# Mutating a nanobody against a THUMP domain

The target is the THUMP domain of a probable tRNA sulfurtransferase from Streptococcus agalactiae serotype V.

Target sequence: HEVAESLKEIFGIQAFSPSFKVEKNVDTLVKAVQEIMTSVYKDGMTFKITAKRSDHSFELDSRALNHTLGDAVFSVLPNIKAQMKQPDINLKVEIRDEAAYISYED

Starting nanobody, numbered sequentially along its chain: EVQLVESGGGLVQPGGSLTLSCAASGFTFIPPFMAWYRQAPGKKRELVAGVLRKGLASYMDSVKGRFTISRDNAKNSVYLQMNSLRAEDTAVYYCAANDNLGSGNAYWGQGTLVTVSS

The two are predicted to dock like this:
Amino acid sequence: HEVAESLKEIFGIQAFSPSFKVEKNVDTLVKAVQEIMTSVYKDGMTFKITAKRSDHSFELDSRALNHTLGDAVFSVLPNIKAQMKQPDINLKVEIRDEAAYISYED
Amino acid sequence: EVQLVESGGGLVQPGGSLTLSCAASGFTFIPPFMAWYRQAPGKKRELVAGVLRKGLASYMDSVKGRFTISRDNAKNSVYLQMNSLRAEDTAVYYCAANDNLGSGNAYWGQGTLVTVSS
């Protein structure tokens, strides 16, 4: 019987990192980022926003997205620190043709 | 000790509805993420729906519009309302919770079987 999938289920006690599909607008992105960050933040953690666009018609480019979403995080977590290398929370935001996707890794 | 206990599975006809419930005990905090996964025979376990502490939810594409996840933080419970069920929804459904997204520990229930068949 030995499928790799079965072994992962027996020994796979690791946390999981979902991707949140949201509407492509800035207000919705801000609210989703804020909820994710307030849900996962523990005192002392650092963060980074990594924004990408495969849909280049979106109203903000990647640099503006990083800035806007980073500011949104500070507004709800004023004591959090940004860290570009080895952050505790790397929040990935991707703007695609059909929707925006938000996930995190650490 | 953390325990997650699922209930509500069963046999249902296509187009029918079921509500799955999961009660979590033994956590010293409100889990940041609770979710339902499912596994059909011969397939990998897949995330069906997940919900953050404050209510932001995510769904796999094939269940969007048909399934609704919700949670009650006072009871540390998570629910999956399944409507318009199809044969391909047949699977063992697992409740899951974690103490951190990504790198923390994940805790799993024993699973509840949902069979969608004429």
């Amino acid at each position: 019987h030995e499928v790799a999938e079965s072994l992962k289920e027996i020994f796979g006690i690791q946390a999981f990192s979902p991707s949140f599909k949201v509407e492509k607008n800035v207000d919705t992105l801000v609210k989703a980022v804020q909820e994710i960050m307030t849900s996962v933040y523990k005192d002392g953690m650092t963060f980074k926003i990594t924004a990408k666009r495969s849909d280049h018609s979106f109203e903000l480019d990647s640099r503006a997205l990083n800035h806007t979403l980073g500011d949104a995080v500070f507004s709800v977590l004023p004591n959090i620190k940004a860290q570009m290398k080895q952050p505790d929370i790397n929040l990935k935001v991707e703007i695609r043709d059909e929707a925006a996707y938000i996930s995190y890794e650490d | 000790e953390v325990q997650l206990v699922e209930s509500g599975g069963g046999l249902v006809q296509p187009g029918g509805s079921l509500t799955l419930s999961c009660a979590a005990s033994g956590f010293t905090f409100i889990p940041p993420f609770m979710a339902w996964y499912r596994q059909a025979p011969g397939k990998k376990r897949e995330l069906v729906a997940g919900v953050l502490r404050k209510g932001l939810a995510s769904y796999m594409d094939s269940v969007k519009g048909r399934f609704t996840i919700s949670r009650d933080n006072a009871k540390n419970s998570v629910y999956l309302q399944m409507n318009s069920l199809r044969a391909e929804d047949t699977a063992v459904y697992y409740c899951a919770a974690n103490d951190n997204l990504g790198s923390g520990n994940a805790y799993w229930g024993q699973g509840t079987l949902v069979t969608v068949s004429s």

Every structure and binding outcome here is computed rather than measured.

## Variant 1

Would Leu101→Arg with Ala106→Pro likely compromise the binder's hold? Unlikely; the predicted hold stays about the same, and the starting design remains the incumbent.

In CDR3, Leu101 rests against target Pro18, Val40 and Tyr104, whereas arginine only grazes the surface. Pro106 meets target Ala15 but gives up alanine's backbone hydrogen bond with Ile13. The binder shifts, and new contacts with target Ser39 and Ile13 may offset the losses.

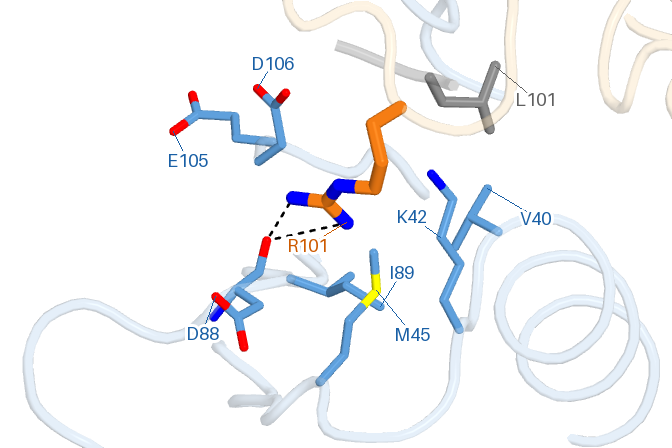
Leu101→Arg near target Val40, Lys42 and Met45, with the old side chain gray, the new one orange and target residues blue. Dashes in these pictures mark polar contacts in a single prediction; only those that persist from model to model count as bonds in the text.

## Variant 2

Gly102→Ala with Gly104→Lys: keep or toss? Keep; predicted binding improves, making this the incumbent.

Ala102 trades a backbone hydrogen bond to target Tyr104 for packing against it, while the binder's Lys104 finds no lasting partner. The binder repositions, bringing its Asn100 against target Val40 and Lys42. Replacing two glycines may stiffen CDR3, though neither mutation can be credited alone.

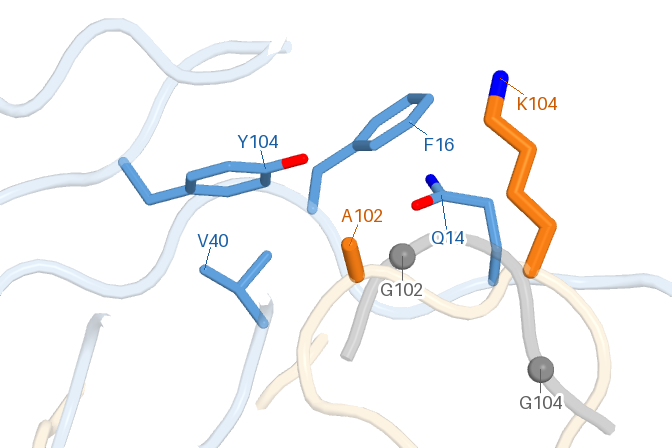
Gly102→Ala and Gly104→Lys near target Phe16, Val40 and Tyr104, with the old binder overlaid on the new pose.

## Variant 3

Is Leu52→Asn with Leu56→Val predicted to improve on the incumbent? No, it is a large step backward.

Both CDR2 leucines lie against target Phe20 and Ile36, and the variant cannot be placed reliably. Asparagine is polar and valine shorter, so together they probably cover this hydrophobic patch poorly.

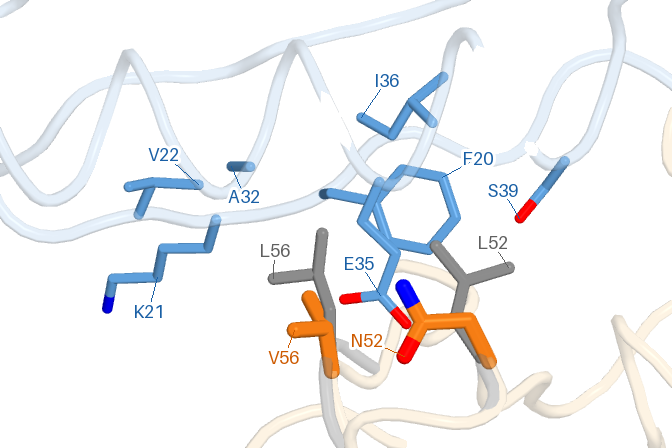
Leu52→Asn and Leu56→Val, overlaid on the earlier pose beside target Phe20, Glu35 and Ile36.

## Variant 4

Would Arg53→Tyr with Tyr59→Arg likely loosen the binder's grip? Yes, the predicted grip is far weaker.

In CDR2, Arg53 hydrogen-bonds to target Glu35 through its backbone, and Tyr59 has no consistent contact. No convincing binding arrangement emerges after the swap, which those contacts do not explain.

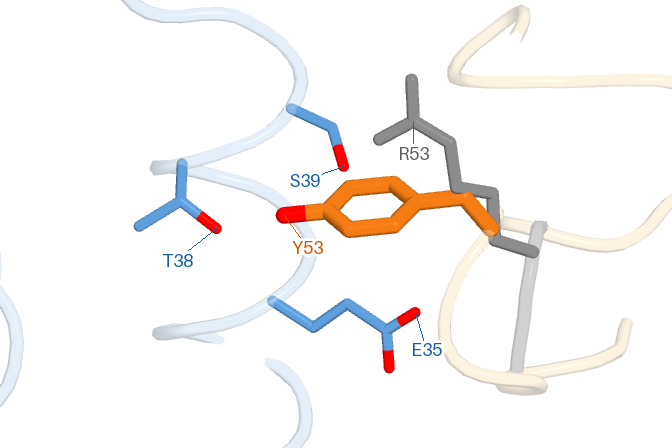
Arg53→Tyr beside target Glu35, Thr38 and Ser39.

## Variant 5

Ser103→Phe with Lys104→Thr: keep or toss, binding-wise? Toss; predicted binding worsens sharply.

Neither original CDR3 residue steadily touches the target, yet the variant's placement becomes uncertain. Lost side-chain contacts cannot account for this; an altered loop shape is one possibility.

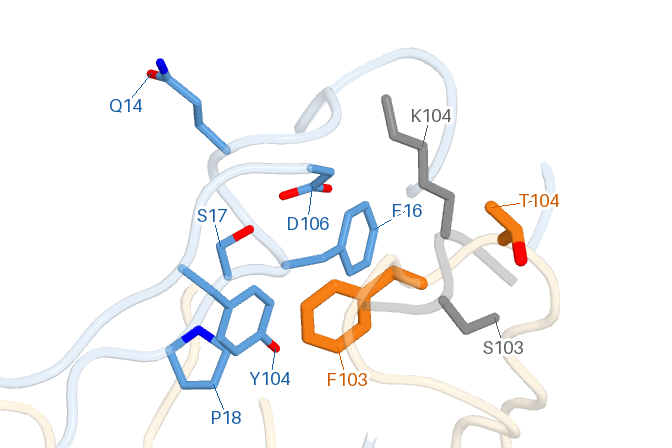
Ser103→Phe and Lys104→Thr near target Phe16, Pro18 and Tyr104.

## Variant 6

Is Ala57→Tyr with Ser103→Gln expected to be an improvement? No, it is roughly equal, so the incumbent stays.

Where Ala57 only skims the target, Tyr57 lies against target Lys21 and shares a backbone hydrogen bond with it. Gln103 brushes target Lys42. As the binder shifts, however, Leu52 and Leu56 leave target Ile36, and Asn100 loses its bond to target Val40. Gains and losses appear to cancel.

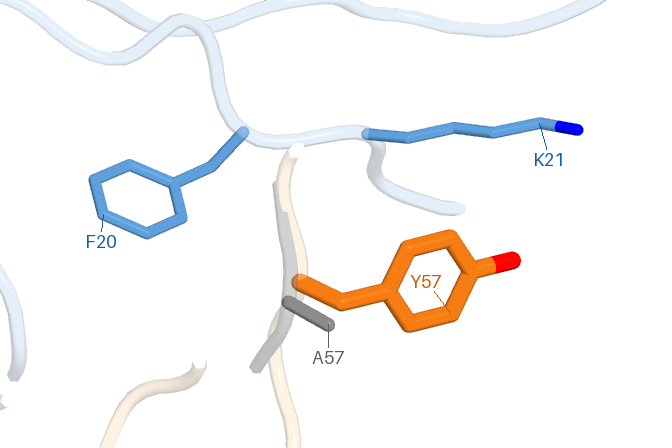
Ala57→Tyr beside target Phe20 and Lys21.

## Variant 7

Would Leu56→Met with Ala57→Phe likely compromise the hold? Yes, severely, according to the prediction.

Leu56 fits against target Phe20, Ala32 and Ile36, and the variant has no dependable docked position. Flexible methionine may fit less snugly than branched leucine. The tolerated tyrosine at binder position 57 points suspicion toward Met56, without isolating it.

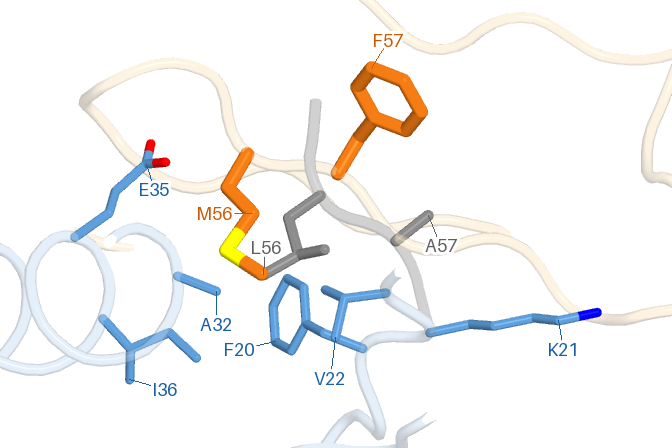
Leu56→Met and Ala57→Phe near target Phe20, Lys21, Ala32 and Ile36.

## Variant 8

Ser58→Ala with Asn100→His: keep or toss? Toss; modelled binding is much worse.

The binder's Ser58 hydrogen-bonds to the target backbone at Ser19, and its Asn100 does so at Ser39 and Val40. Alanine lacks the hydroxyl, and histidine presents its polar atoms differently. Disturbing both anchors may be why no clear binding mode remains.

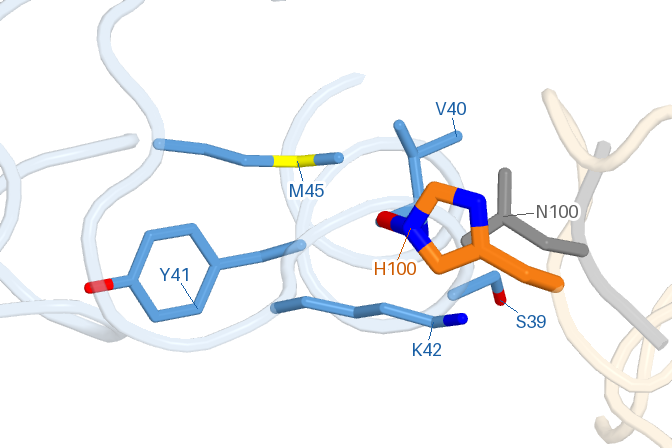
Asn100→His beside target Ser39, Val40 and Lys42.

## Variant 9

Is Leu52→His with Asn100→Gln predicted to beat the incumbent? No, it falls far behind.

The variant's position on the target is unresolved. Histidine puts a polar ring where leucine meets target Phe20 and Ile36. Glutamine keeps asparagine's amide, but its extra carbon may misalign the bonds to the target backbone.

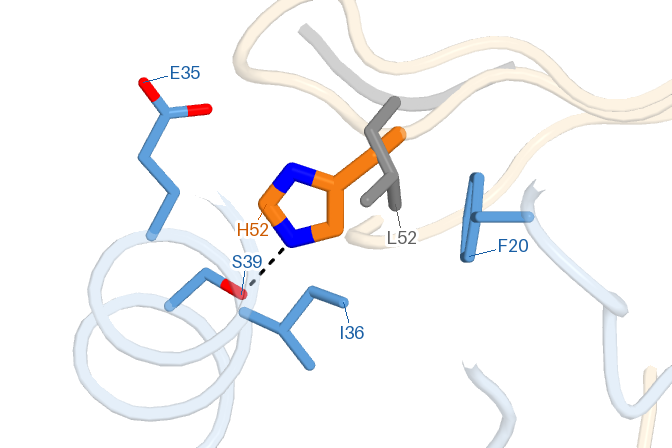
Leu52→His near target Phe20, Glu35 and Ile36.

## Variant 10

Would Leu56→Lys with Ser103→Leu likely weaken the hold? Yes, the computed loss is large.

No trustworthy complex emerges. Lysine brings a charge to the nonpolar patch of target Phe20, Ala32 and Ile36 that Leu56 covers, a plausible cost. Ser103 has no stable contact to lose, though a greasy replacement could also contribute.

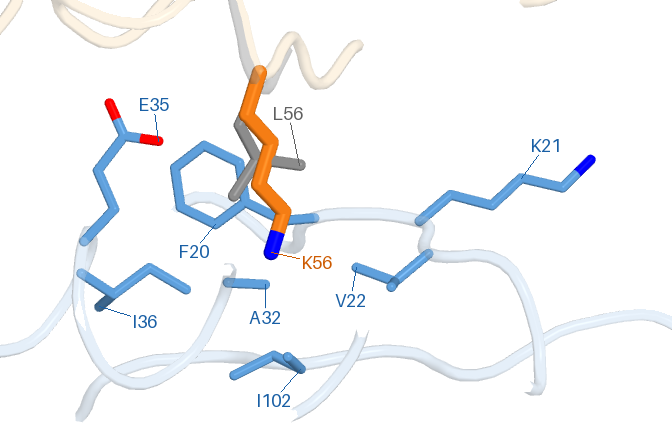
Leu56→Lys, overlaid on the earlier pose beside target Phe20, Ala32 and Ile36.

## Variant 11

Pro32→Lys with Ser103→Asp: keep or toss? Keep; predicted binding improves, and this becomes the incumbent.

In CDR1, Pro32 hardly reaches target Ser39. Lys32 settles against it and hydrogen-bonds to the backbone of target Thr38, near a helix end where carbonyls can welcome a donor. Asp103, like serine, has no steady partner here. The visible gain is at position 32, but the mutations are not tested separately.

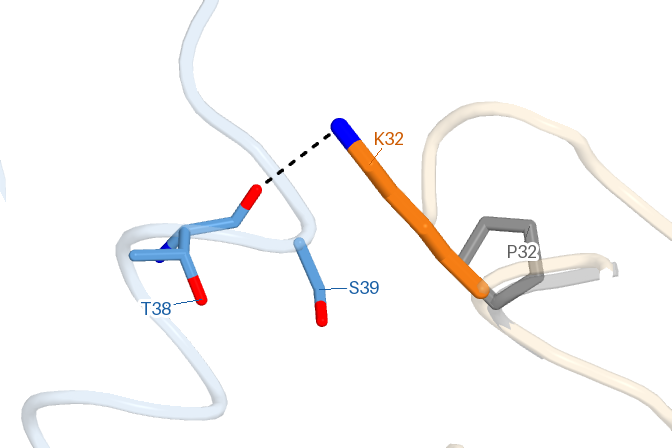
Pro32→Lys beside target Thr38 and Ser39.

## Variant 12

Is Leu52→Phe with Gly55→Gln a predicted improvement? No, it is a major setback.

The variant cannot be docked with confidence. Phenylalanine is hydrophobic but may be too bulky for leucine's place among target Phe20, Glu35 and Ile36. Gly55 makes no lasting contact, though the CDR2 turn may need its flexibility.

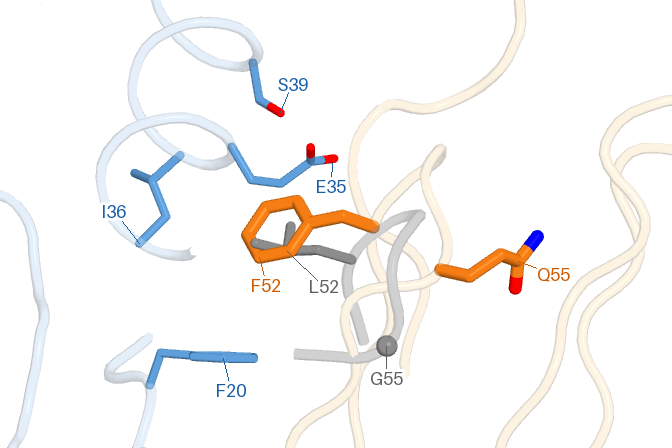
Leu52→Phe and Gly55→Gln near target Phe20, Glu35 and Ile36.

## Variant 13

Would Arg53→Leu with Ser58→Thr likely compromise the hold? Unlikely; the hold is predicted to tighten, giving a new incumbent.

Leu53 retains the backbone bond to target Glu35. Thr58 preserves serine's hydrogen bond to target Ser19 and its contacts with Pro18 and Phe20, which the added methyl may suit. Elsewhere, Leu52 gains target Ser39 while Phe33 loses target Pro18. Such small changes do not clearly explain the gain.

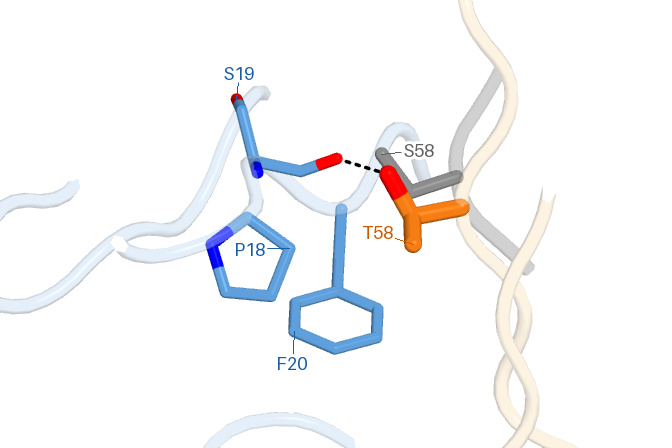
Ser58→Thr beside target Pro18, Ser19 and Phe20.

## Variant 14

Leu101→Met with Ala106→Pro: keep or toss? Either; predicted binding is about the same, so the incumbent stands.

Met101 keeps much of leucine's hydrophobic packing, exchanging target Pro18 for Phe16, but drops the backbone bond to target Tyr104. Pro106 loses a glancing contact with target Gln14. New framework contacts from Lys44 may balance hydrogen bonds lost by the binder's Lys32 and Asn100.

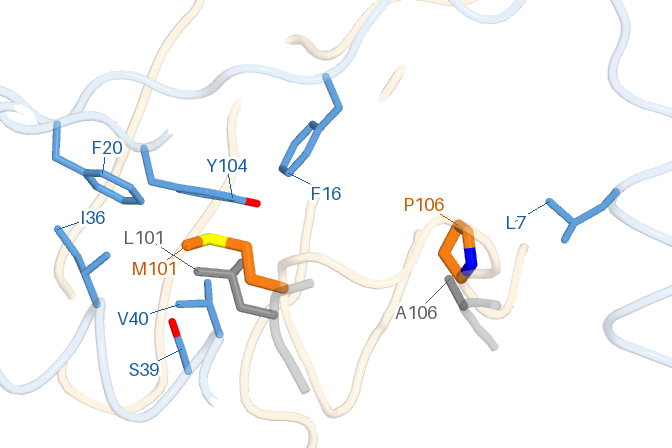
Leu101→Met and Ala106→Pro with target Phe16, Phe20, Val40 and Tyr104.

## Variant 15

Is Thr58→Ala with Ala102→Arg expected to improve on the incumbent? No, it is far worse.

Arg102 still touches target Val40 and Tyr104, adding Met45 and a salt bridge with Asp106. Ala58 stays in contact but loses the hydrogen bond to target Ser19. Both variants carrying Ala58 fare badly, suggesting that the hydroxyl matters, although arginine's bulk may have its own cost.

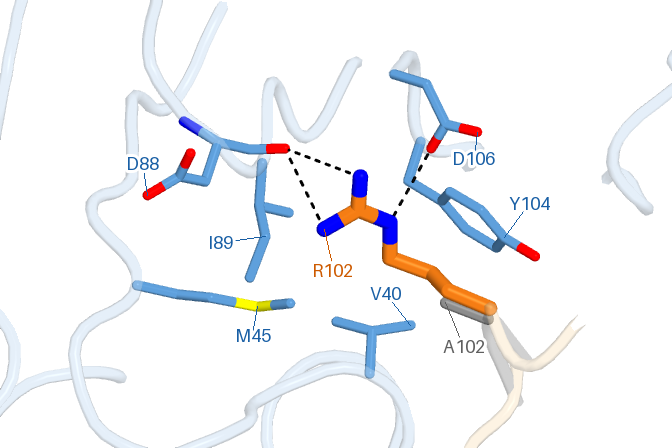
Ala102→Arg near target Val40, Met45, Tyr104 and Asp106.

## Variant 16

Would Leu52→Thr with Asp103→Glu likely loosen the grip? Yes, the modelled grip weakens greatly.

Thr52 keeps target Phe20 and hydrogen-bonds to Glu35, but no longer reaches Ile36 or Ser39. In the incumbent, Asp103 now forms a salt bridge with target Lys42, which the longer glutamate loses. The binder's Lys32 and Asn100 also lose hydrogen bonds, so the new bond seems poor compensation.

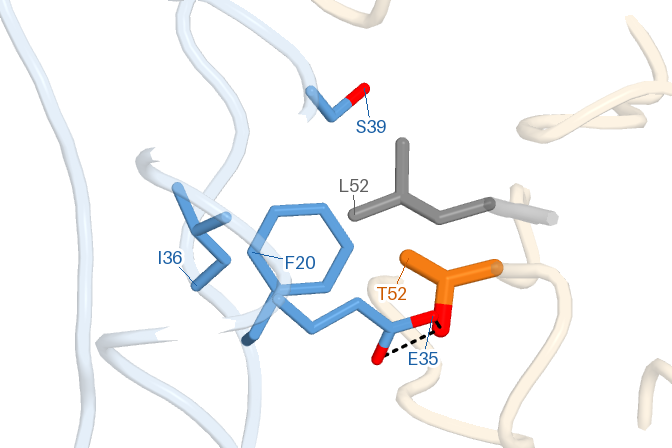
Leu52→Thr beside target Phe20, Glu35, Ile36 and Ser39.

## What does this target want from a binder?

The best design is variant 13, carrying Pro32→Lys, Arg53→Leu, Ser58→Thr, Gly102→Ala, Ser103→Asp and Gly104→Lys. It is predicted to bind far better than the start, with moderate confidence in the modelled interface.

Final sequence: EVQLVESGGGLVQPGGSLTLSCAASGFTFIPKFMAWYRQAPGKKRELVAGVLLKGLATYMDSVKGRFTISRDNAKNSVYLQMNSLRAEDTAVYYCAANDNLADKNAYWGQGTLVTVSS

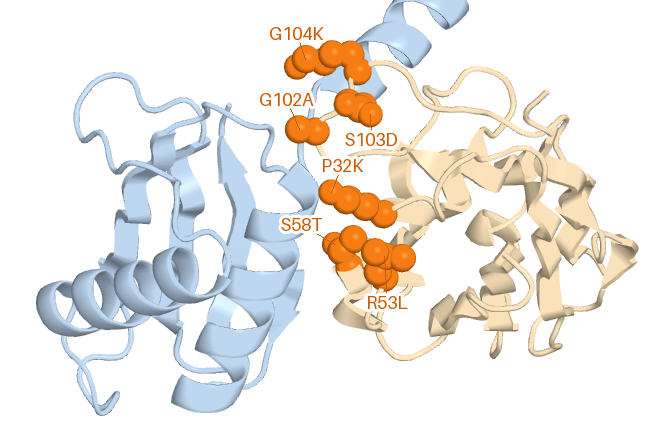
The final complex, with the target pale blue, the binder pale orange and side chains that differ from the start as orange spheres.

The predictions favor medium-sized hydrophobic side chains at the center: Leu52 and Leu56 over target Phe20 and Ile36, and Leu101, beside a small Ala102, over target Val40 and Tyr104. Binder position 101 appears more forgiving than 52 or 56.

Around that center, they favor polar groups that reach the target backbone: the Thr58 hydroxyl for Ser19, the Asn100 amide for Ser39 and Val40, and Lys32 for Thr38. A short acidic Asp103 pairs with target Lys42.

They disfavor variants that replace Leu52, Leu56 or Asn100, remove the hydroxyl at binder position 58, or put a large hydrophobic residue at 103. Because every mutation comes paired with another, these preferences remain inferences.